# Substitutions at the interface of an antibody Fv with a DUF1987 protein

The starting design was an antibody Fv modelled against a DUF1987 domain-containing protein from a Bacteroidota bacterium. All structures and binding changes described here were predicted by computation, and none was observed in an experiment.

Target sequence: MDVLRFDATEDLPYVMFDNSKGVFEIAKRSLPENAILFYEPLIEHVTEYLRTPKEETNVILHFDYISTSSTKQVMKMIMQFDELSKTKKVNLNWNYDIGDTDMLQTGSRLEKLTGMKFLFNEVRS

Starting design: VH: DVKLQESGGGLVQPGGSLKLSCAASGFTIDKKMMSWVRQTPEKRLEWVAYIANDEDESYYPDTVKGRFTISRDNAKNTLYLQMNSLKEDTAMYYCARLRVGSIGSIGMDVWGAGTTVTVSS VL: DIQMTQSPSSLSASLGGKVTITCKASQDIYKQLAWYQHKPGKGPRLLIHYASKLHPGIPSRFSGSGSGRDYSFSISNLEPEDIATYYCLQTLNGLTFGGGTKLEIK

Predicted starting complex, target first:
């Protein structure tokens, strides 16, 4: 199982998906030119993980900014992890910077829409 | 056997319009990611349109944005490219299916043979 | 925008030989790169995806490698059917083709 790692750029997020450890992190800014094309490889990486998942999975979502089109794609991944959570332990962390009420609200909306239980963590940037 | 076949190319004046069609057989285009790619006279390949697998969202590079529209008719299993305000758009136009592989890579795995558009001054 | 610089623009090689074509990206693209073969009168043909994975049905004499910004494509045991133009495509952000490499066999 390969580790998928992208360093953050001005418009693309940091990504670290490690199937062997059951750790999935996306952070920073998500403004890809085409969100579906950018996120489909990440969604497929999660799909492959779900065939032989670990007993415990840790997901860390920590955005400085996320476009509406990226949010739709991240919601797809959250729903994949929600399905996993019915049979395995999944910790879905929604991390937001101190004072970023828009990002807290985004996380709260996604929690309601997906039905997945989030852990909300306020962090220093 | 999966196949894509383009049609609708031809000679058009600058400022004119043309609509290309791409008929699919051997698979259904419904809920597939589909694209148009052109080869310029200089033999460069350029992506010009992409239609998503959900809600038919469409994407274009700046060179054609606002002038080209990708769409599909799932009942006819046909992809379209409406081209307006034609200018430096002479090329061979291909339709292609986009696939995401099992390791998360993207490729255009099925291509048509192309249809030629010539914009003459 | 991610720029792709493909080299050489053309090359000539002998039957049974080996050629190597390179693509350099303007930023890291994390193996989100495919290689295509294009012959006149036909649509492009996907050879390699994820920098190094052969598409089903493609002969193993085609190979790809690379990471970061620097990617290579090779054909070994050149055959007459390999006369074509070859392109890389980055798929990390947007879709950008390299400029192409015309291969001739002498």
């Amino acid at each position: 199982m390969d580790v998928l790692r992208f360093d953050a750029t001005e418009d693309l997020p940091y990504v670290m998906f490690d199937n062997s450890k059951g750790v999935f992190e996306i952070a920073k800014r998500s403004l890809p030119e085409n969100a579906i094309l950018f996120y489909e490889p990440l969604i497929e990486h999660v799909t492959e993980y779900l065939r032989t998942p670990k007993e415990e999975t840790n997901v860390i979502l920590h955005f400085d900014y996320i476009s509406t089109s990226s949010t739709k794609q991240v919601m797809k991944m959250i729903m994949q992890f929600d399905e996993l959570s019915k049979t395995k332990k999944v910790n879905l962390n929604w991390n937001y910077d101190i004072g970023d009420t828009d990002m807290l609200q985004t996380g709260s909306r996604l929690e309601k829409l997906t039905g997945m239980k989030f852990l909300f963590n306020e962090v220093r940037s | 056997d999966v196949k894509l076949q383009e049609s609708g190319g031809g000679l058009v004046q600058p400022g004119g319009s043309l609509k290309l069609s791409c008929a699919a057989s051997g698979f259904t285009i419904d809920k597939k990611m589909m694209s148009w790619v052109r080869q310029t006279p200089e033999k460069r390949l350029e992506w010009v349109a992409y239609i998503a697998n959900d809600e038919d969202e469409s994407y274009y590079p700046d060179t054609v944005k606002g002038r080209f529209t990708i769409s599909r008719d799932n009942a006819k299993n046909t992809l379209y490219l409406q081209m307006n305000s034609l200018k430096e758009d002479t090329a061979m136009y291909y339709c292609a299916r986009l696939r995401v592989g099992s390791i998360g890579s993207i490729g255009m795995d099925v291509w048509g043979a192309g249809t030629t558009v010539t914009v003459s001054s | 925008d991610i720029q792709m610089t493909q080299s050489p623009s053309s090359l000539s090689a002998s039957l049974g030989g080996k050629v190597t074509i390179t693509c350099k990206a303007s930023q890291d693209i994390y193996k989100q790169l495919a290689w295509y073969q294009h012959k006149p009168g036909k649509g492009p043909r996907l050879l390699i995806h994820y920098a190094s994975k052969l598409h089903p049905g493609i002969p193993s004499r085609f190979s790809g490698s690379g990471s970061g910004r620097d990617y290579s494509f090779s054909i070994s045991n050149l055959e007459p059917e390999d006369i074509a133009t070859y392109y890389c495509l980055q798929t990390l952000n947007g879709l950008t083709f390299g400029g192409g490499t015309k291969l001739e066999i002498k």

Numbering runs sequentially along each chain, with binder residues marked VH or VL. VL Y30, L92 and N93 lay over a patch formed by target F6, L12, E33 and F38. VH Y50, VH I106 and VL L95 surrounded target L37, while VH N53 and V100 met target E40. At one edge, VH D54, E55 and E57 formed salt bridges with target K72 and K76. Each variant was compared with its parent sequence, the best design up to that point.

## The CDR3 loops and the surface around target L37

VH G104->F replaced a CDR-H3 glycine that only grazed target P41. The substitution was expected to lower affinity for the target. No reliable pose emerged, so the new contacts were unknown. The loop may have needed glycine's flexibility or lacked room for a ring.

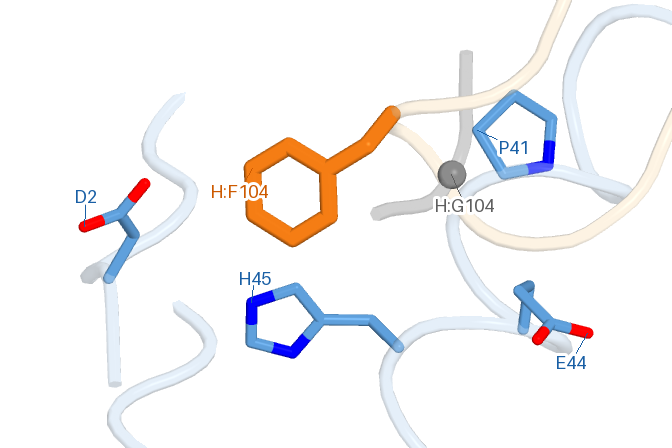
VH G104->F laid onto the parent pose, with the old residue in gray, the new side chain in orange and target D2, P41, E44 and H45 in blue. Dashes in these pictures mark polar contacts in a single prediction; the text goes by what most predictions agree on, which may be fewer bonds.

The next variant combined VH I106->L with VL N93->D. The CDR-H3 isoleucine had rested on target L37 and P41, while the CDR-L3 asparagine had touched target L12 and hydrogen-bonded to the E33 backbone. Predicted target engagement improved, and the variant became the parent sequence. VH L106 stayed against target L37. VL D93 kept the asparagine's contacts, reached target P32 and added a hydrogen bond to the N34 backbone. A carboxylate readily accepts bonds from backbone amides, which probably suited this target loop, although this comparison did not separate the substitutions.

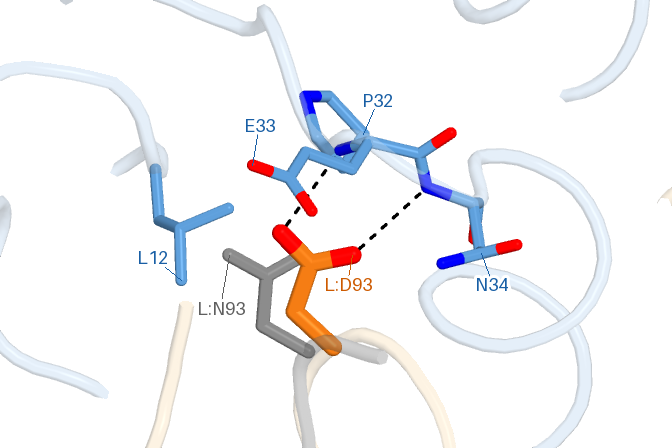
VL N93->D beside target L12, P32, E33 and N34.

VL G94->P altered the adjacent glycine, which had made slight contact with target N34 and L37. With proline installed, the design was predicted to be a far inferior binder. The ring lay against target E33, while VH M33 lost contact with target L37 and VH V100 with target P41. Proline's restricted backbone may have reshaped CDR-L3 and shifted the Fv.

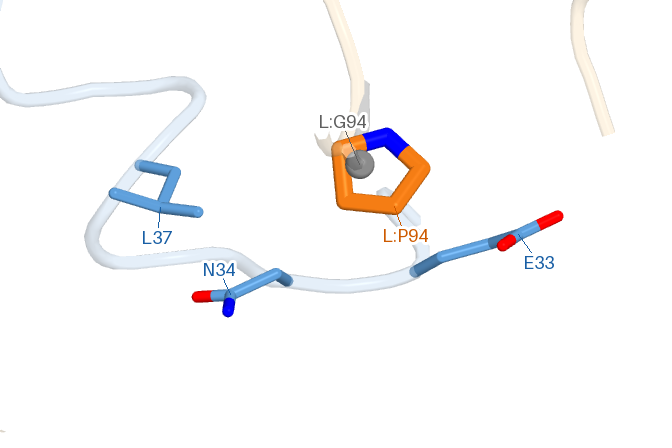
VL G94->P with target E33, N34 and L37.

## The lysine edge and the VL loops

VH E57->Y replaced a CDR-H2 glutamate that formed a salt bridge with target K72. The substitution greatly weakened predicted binding. The tyrosine leaned on target I36 and hydrogen-bonded to K72, but these contacts apparently could not compensate for the lost charge pair.

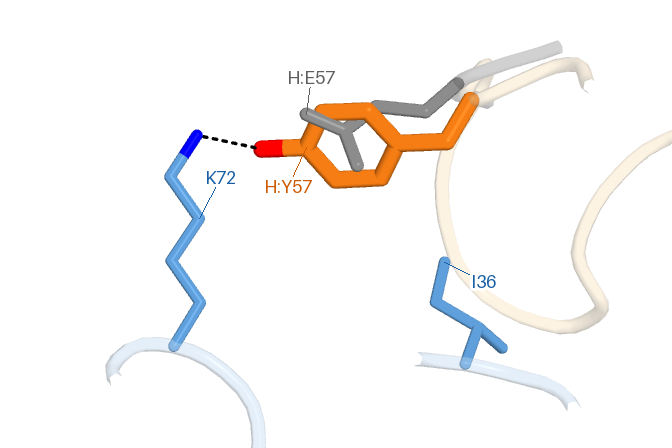
VH E57->Y next to target I36 and K72.

VL Y30->R changed a CDR-L1 tyrosine that lay against target F6 and D7 and bonded to the D7 backbone. Affinity was expected to fall. The arginine still touched target F6 and hydrogen-bonded to the backbones of D7 and P13, but VL Q32 lost its contact with target F6. A flat aromatic ring probably fitted this patch better than a flexible, charged chain.

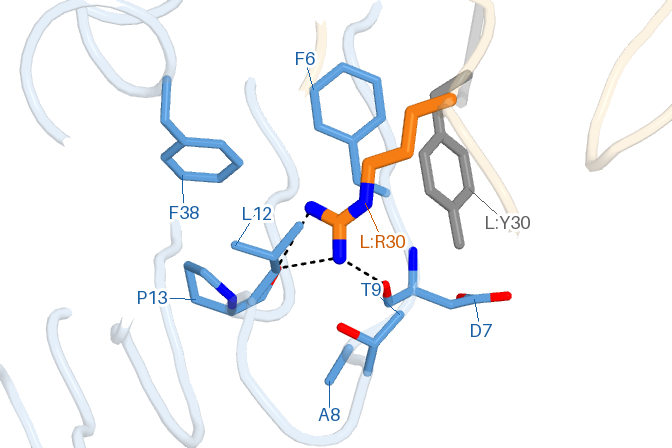
VL Y30->R among target F6, D7, T9, L12, P13 and F38.

VL D93->N restored the original residue where aspartate had contacted target L12, P32, E33 and N34. Modelled engagement was reduced relative to the parent sequence. The asparagine retained target L12 and E33 but gave up the P32 contact and the N34 backbone bond. Because VH L106 remained, this variant isolated a benefit of the aspartate, most likely its fuller hydrogen bonding.

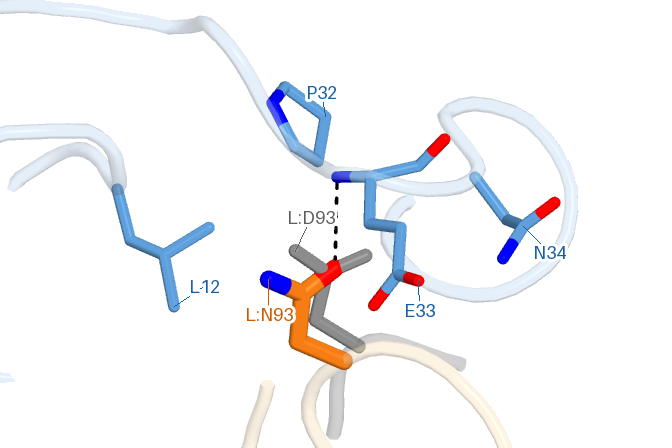
VL D93->N facing target L12, P32, E33 and N34.

VH E55->G was paired with VL G94->S. The glutamate had formed a salt bridge with target K72, and the glycine had brushed target N34 and L37. With both installed, the design was predicted to be an inferior binder. VH G55 made no lasting contact, and VL S94 only skimmed the target. Contacts elsewhere with target F6, L37 and P41 were lost, although others formed with N34 and I36. The missing charge, an altered CDR-L3 backbone or both could have been responsible.

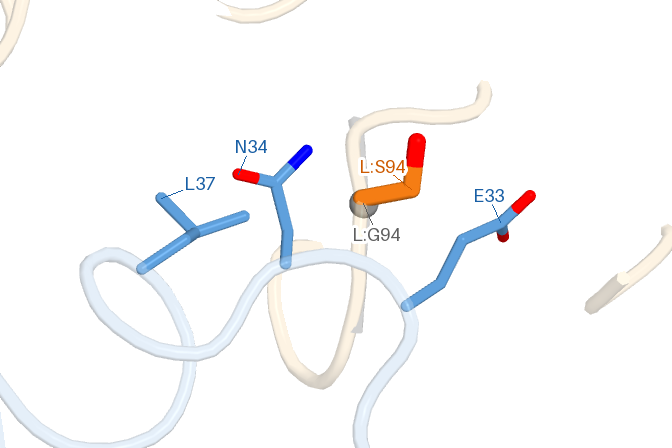
VL G94->S near target E33, N34 and L37.

VH D54->K and VL D93->G replaced the aspartate paired with target K76 and the one bonded to the backbone of target E33 and N34. Together they sharply weakened predicted binding, and the Fv could not be placed with confidence. The new lysine may have repelled target K76, while glycine offered no side chain to hold the target loop. Their separate effects were unresolved.

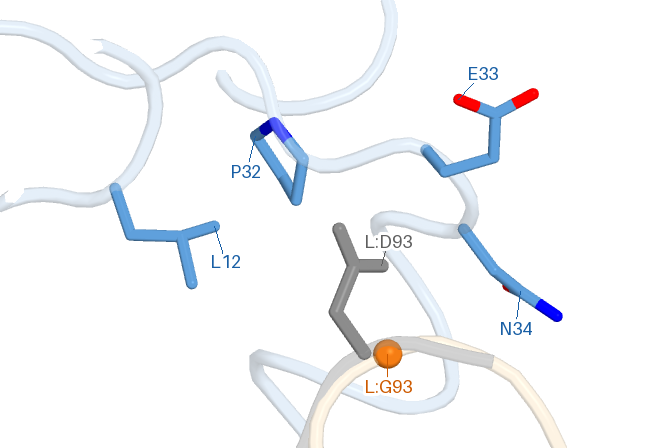
VL D93->G with target L12, P32, E33 and N34.

## The nonpolar patches and their rim

VH V100->S was combined with VL L92->N. The valine had rested on target E40, P41 and E44, and the leucine on target F6, L12 and F38. The pair was expected to lower affinity substantially. No dependable pose was obtained. Polar side chains probably covered these surfaces poorly, particularly the hydrophobic cluster around target F38, but neither substitution was tested alone.

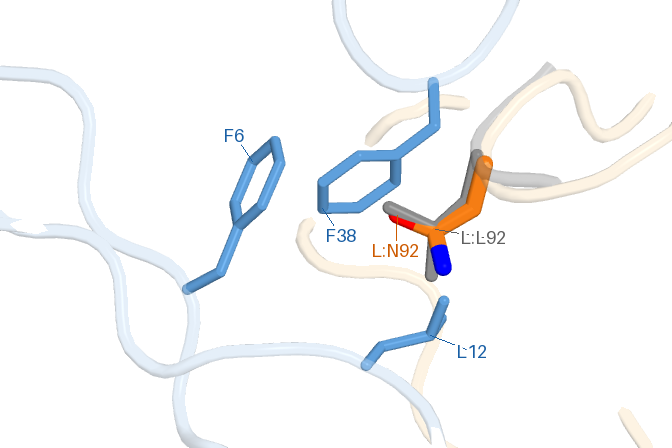
VL L92->N beside target F6, L12 and F38.

VL K53->T changed a CDR-L2 lysine in marginal contact with target D2. Predicted engagement was comparable to that of the parent sequence, which was retained. The threonine had no persistent target contact, and VH M33 lost its contact with target L37. This rim position appeared to contribute little, despite the nearby opposite charge.

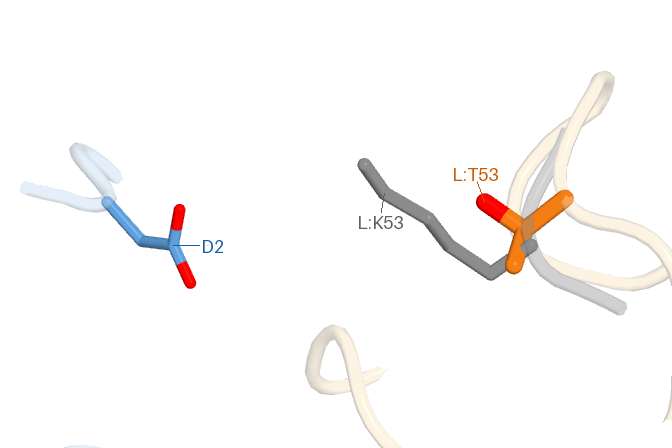
VL K53->T near target D2.

VL Y30->F removed the hydroxyl from the tyrosine that touched target F6 and D7 and bonded to the D7 backbone. With phenylalanine installed, the design was predicted to be a superior binder and became the parent sequence. The hydrogen bond disappeared, but the ring now lay against target T9 as well as F6 and D7. Together with the arginine variant, this suggested that aromatic packing mattered more here than hydrogen bonding, which must repay the cost of stripping water from a polar group.

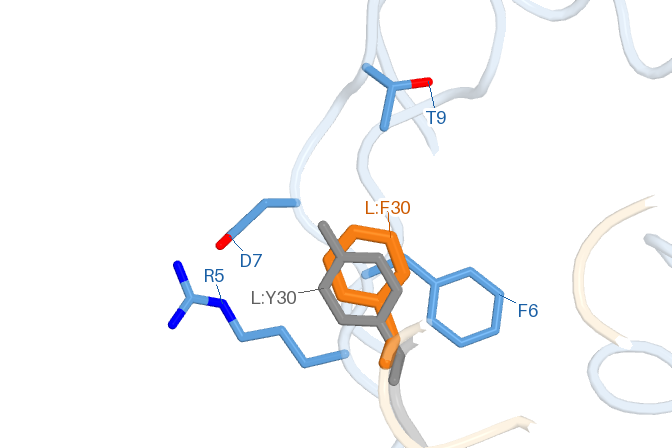
VL Y30->F with target R5, F6, D7 and T9.

## The helical face from target I36 to K76

VH M33->I in CDR-H1 accompanied VH Y50->F in CDR-H2. Both old residues had contacted target L37, and the methionine also reached E40. The pair strengthened predicted binding and was carried forward. VH I33 kept the methionine's contacts, VH F50 touched target N34 as well as L37, and VH D54 settled against target K76. A more rigid aliphatic chain and a less polar ring may have enclosed target L37 more favorably, although neither could be credited individually.

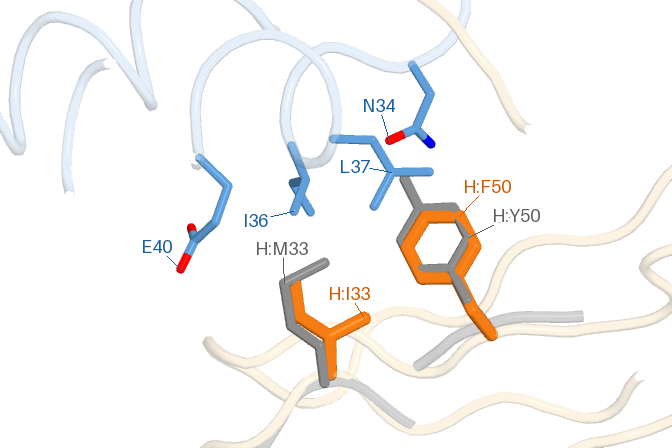
VH M33->I and VH Y50->F around target N34, I36, L37 and E40.

VH I33->R was tested with VH S105->Y. The isoleucine had sat against target L37 and E40, while the CDR-H3 serine had scarcely reached P41. The substitutions were expected to lower affinity. The arginine formed salt bridges with target E40 and E44, and the tyrosine covered L37, E40 and P41 and bonded to the L37 backbone. However, VH N53 lost its hydrogen bond to target E40, and VH F50 parted from target N34. The larger residues may have disturbed more useful interactions than they added.

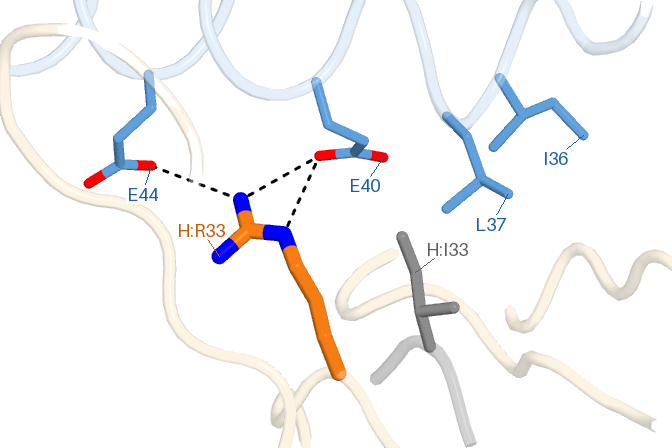
VH I33->R with target I36, L37, E40 and E44.

VL T91->Q lengthened a CDR-L3 residue that only lightly touched target L37. Computed engagement was reduced relative to the parent sequence. The glutamine's contact remained just as slight, and VH L106 lost contact with target E40. The effect was possibly indirect, through crowding of the neighboring CDR-H3.

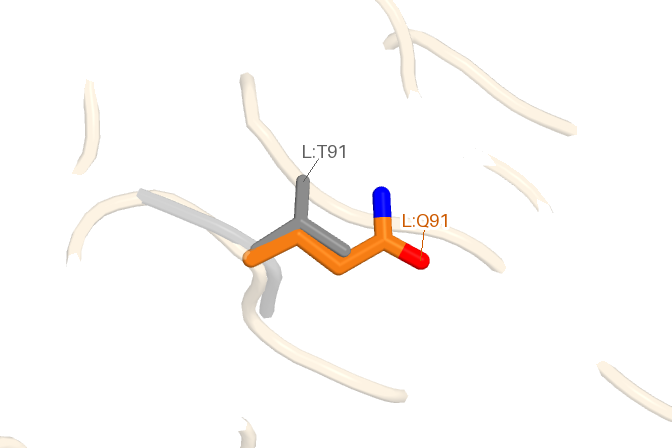
VL T91->Q, with no target residue near enough to be drawn.

VH D54->Y and VH E55->W replaced adjacent acidic residues in CDR-H2. The aspartate had formed a salt bridge with target K76, whereas the glutamate by then only grazed K72. With these rings installed, the design was predicted to be a poorer binder. The tyrosine lay against target K76 without pairing with its charge, and the tryptophan hardly reached that lysine. As at VH position 57, aromatic contact seemed a poor replacement for complementary charge.

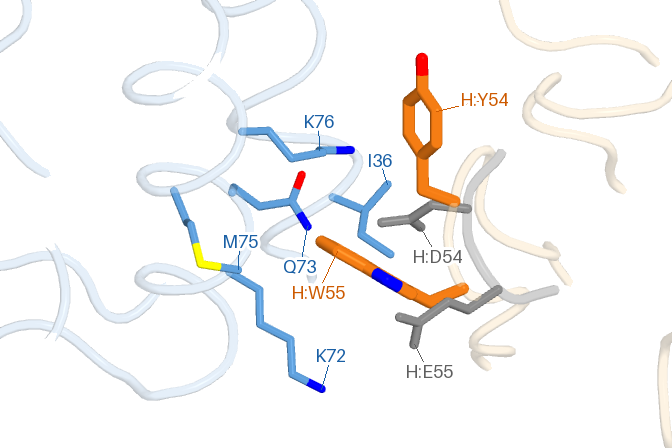
VH D54->Y and VH E55->W near target I36, K72, Q73, M75 and K76.

VL T91->W returned to the threonine at the fringe of target L37. The substitution weakened modelled binding. The tryptophan found no stable target contact, and VH L106 came away from target L37 and E40, although VH S102 gained a backbone hydrogen bond with target H45. Both larger residues tried here thus disturbed VH L106, suggesting that a compact side chain helped to position CDR-H3.

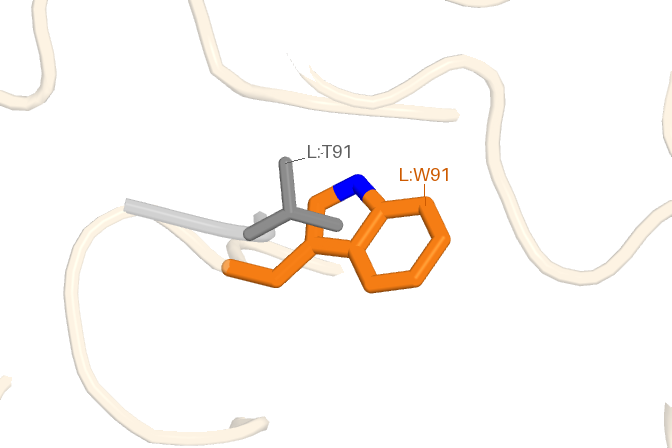
VL T91->W, with no target residue within drawing distance.

VH I33->V was combined with VH Y59->L. The isoleucine had contacted target L37 and E40, and the CDR-H2 tyrosine had rested on I36. Affinity was expected to drop steeply. The shorter valine lost target L37 and only brushed E40, while the leucine touched N34 and I36. Other CDR-H2 residues also gained contact with target I36. This shift may not have made up for reduced coverage of L37, though loss of the tyrosine ring could also have mattered.

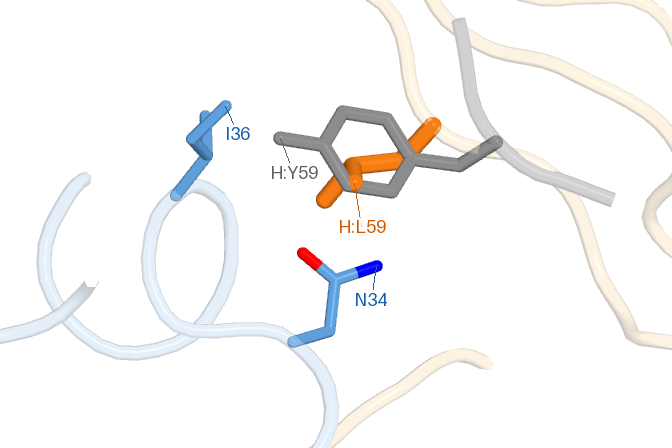
VH Y59->L beside target N34 and I36.

## The interface as a whole

The best design carried VH M33->I, Y50->F and I106->L together with VL Y30->F and N93->D. It was predicted to bind far better than the starting design, and its interface was modelled with confidence.

Final design: VH: DVKLQESGGGLVQPGGSLKLSCAASGFTIDKKIMSWVRQTPEKRLEWVAFIANDEDESYYPDTVKGRFTISRDNAKNTLYLQMNSLKEDTAMYYCARLRVGSIGSLGMDVWGAGTTVTVSS VL: DIQMTQSPSSLSASLGGKVTITCKASQDIFKQLAWYQHKPGKGPRLLIHYASKLHPGIPSRFSGSGSGRDYSFSISNLEPEDIATYYCLQTLDGLTFGGGTKLEIK

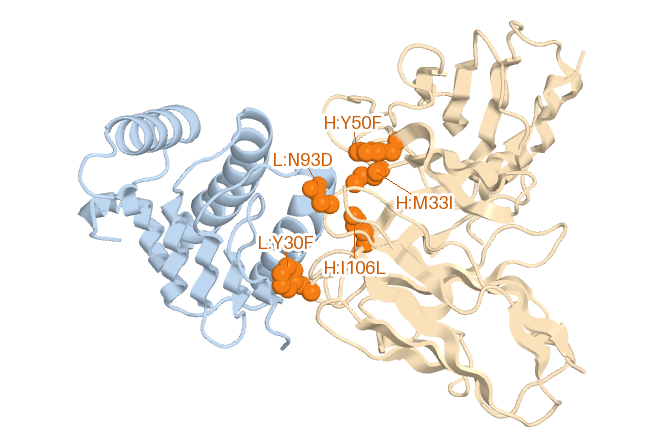
The final complex, with the target in pale blue, the binder in pale orange and side chains that differ from the start as orange spheres.

The predictions favored a nonpolar center around target L37 and P41, formed by VH I33, F50, V100 and L106 and VL L95, with VH Y59 covering target I36 and VH N53 bonding to target E40. The patch around target F6 was best served by phenylalanine at VL 30 alongside leucine at VL 92. Acidic side chains were favored at specific sites: VL D93 against the backbone of target E33 and N34, despite the nearby like charge, and VH D54 and E57 opposite target K76 and K72.

The predictions also favored keeping glycine at VH 104 and VL 94 and a compact residue at VL 91. They disfavored removing the CDR-H2 acids, making the nonpolar contacts polar, and shortening or charging VH I33, although much of that evidence came from paired substitutions. Added hydrogen bonds, salt bridges or bulk brought no predicted advantage in variants where they displaced the existing fit.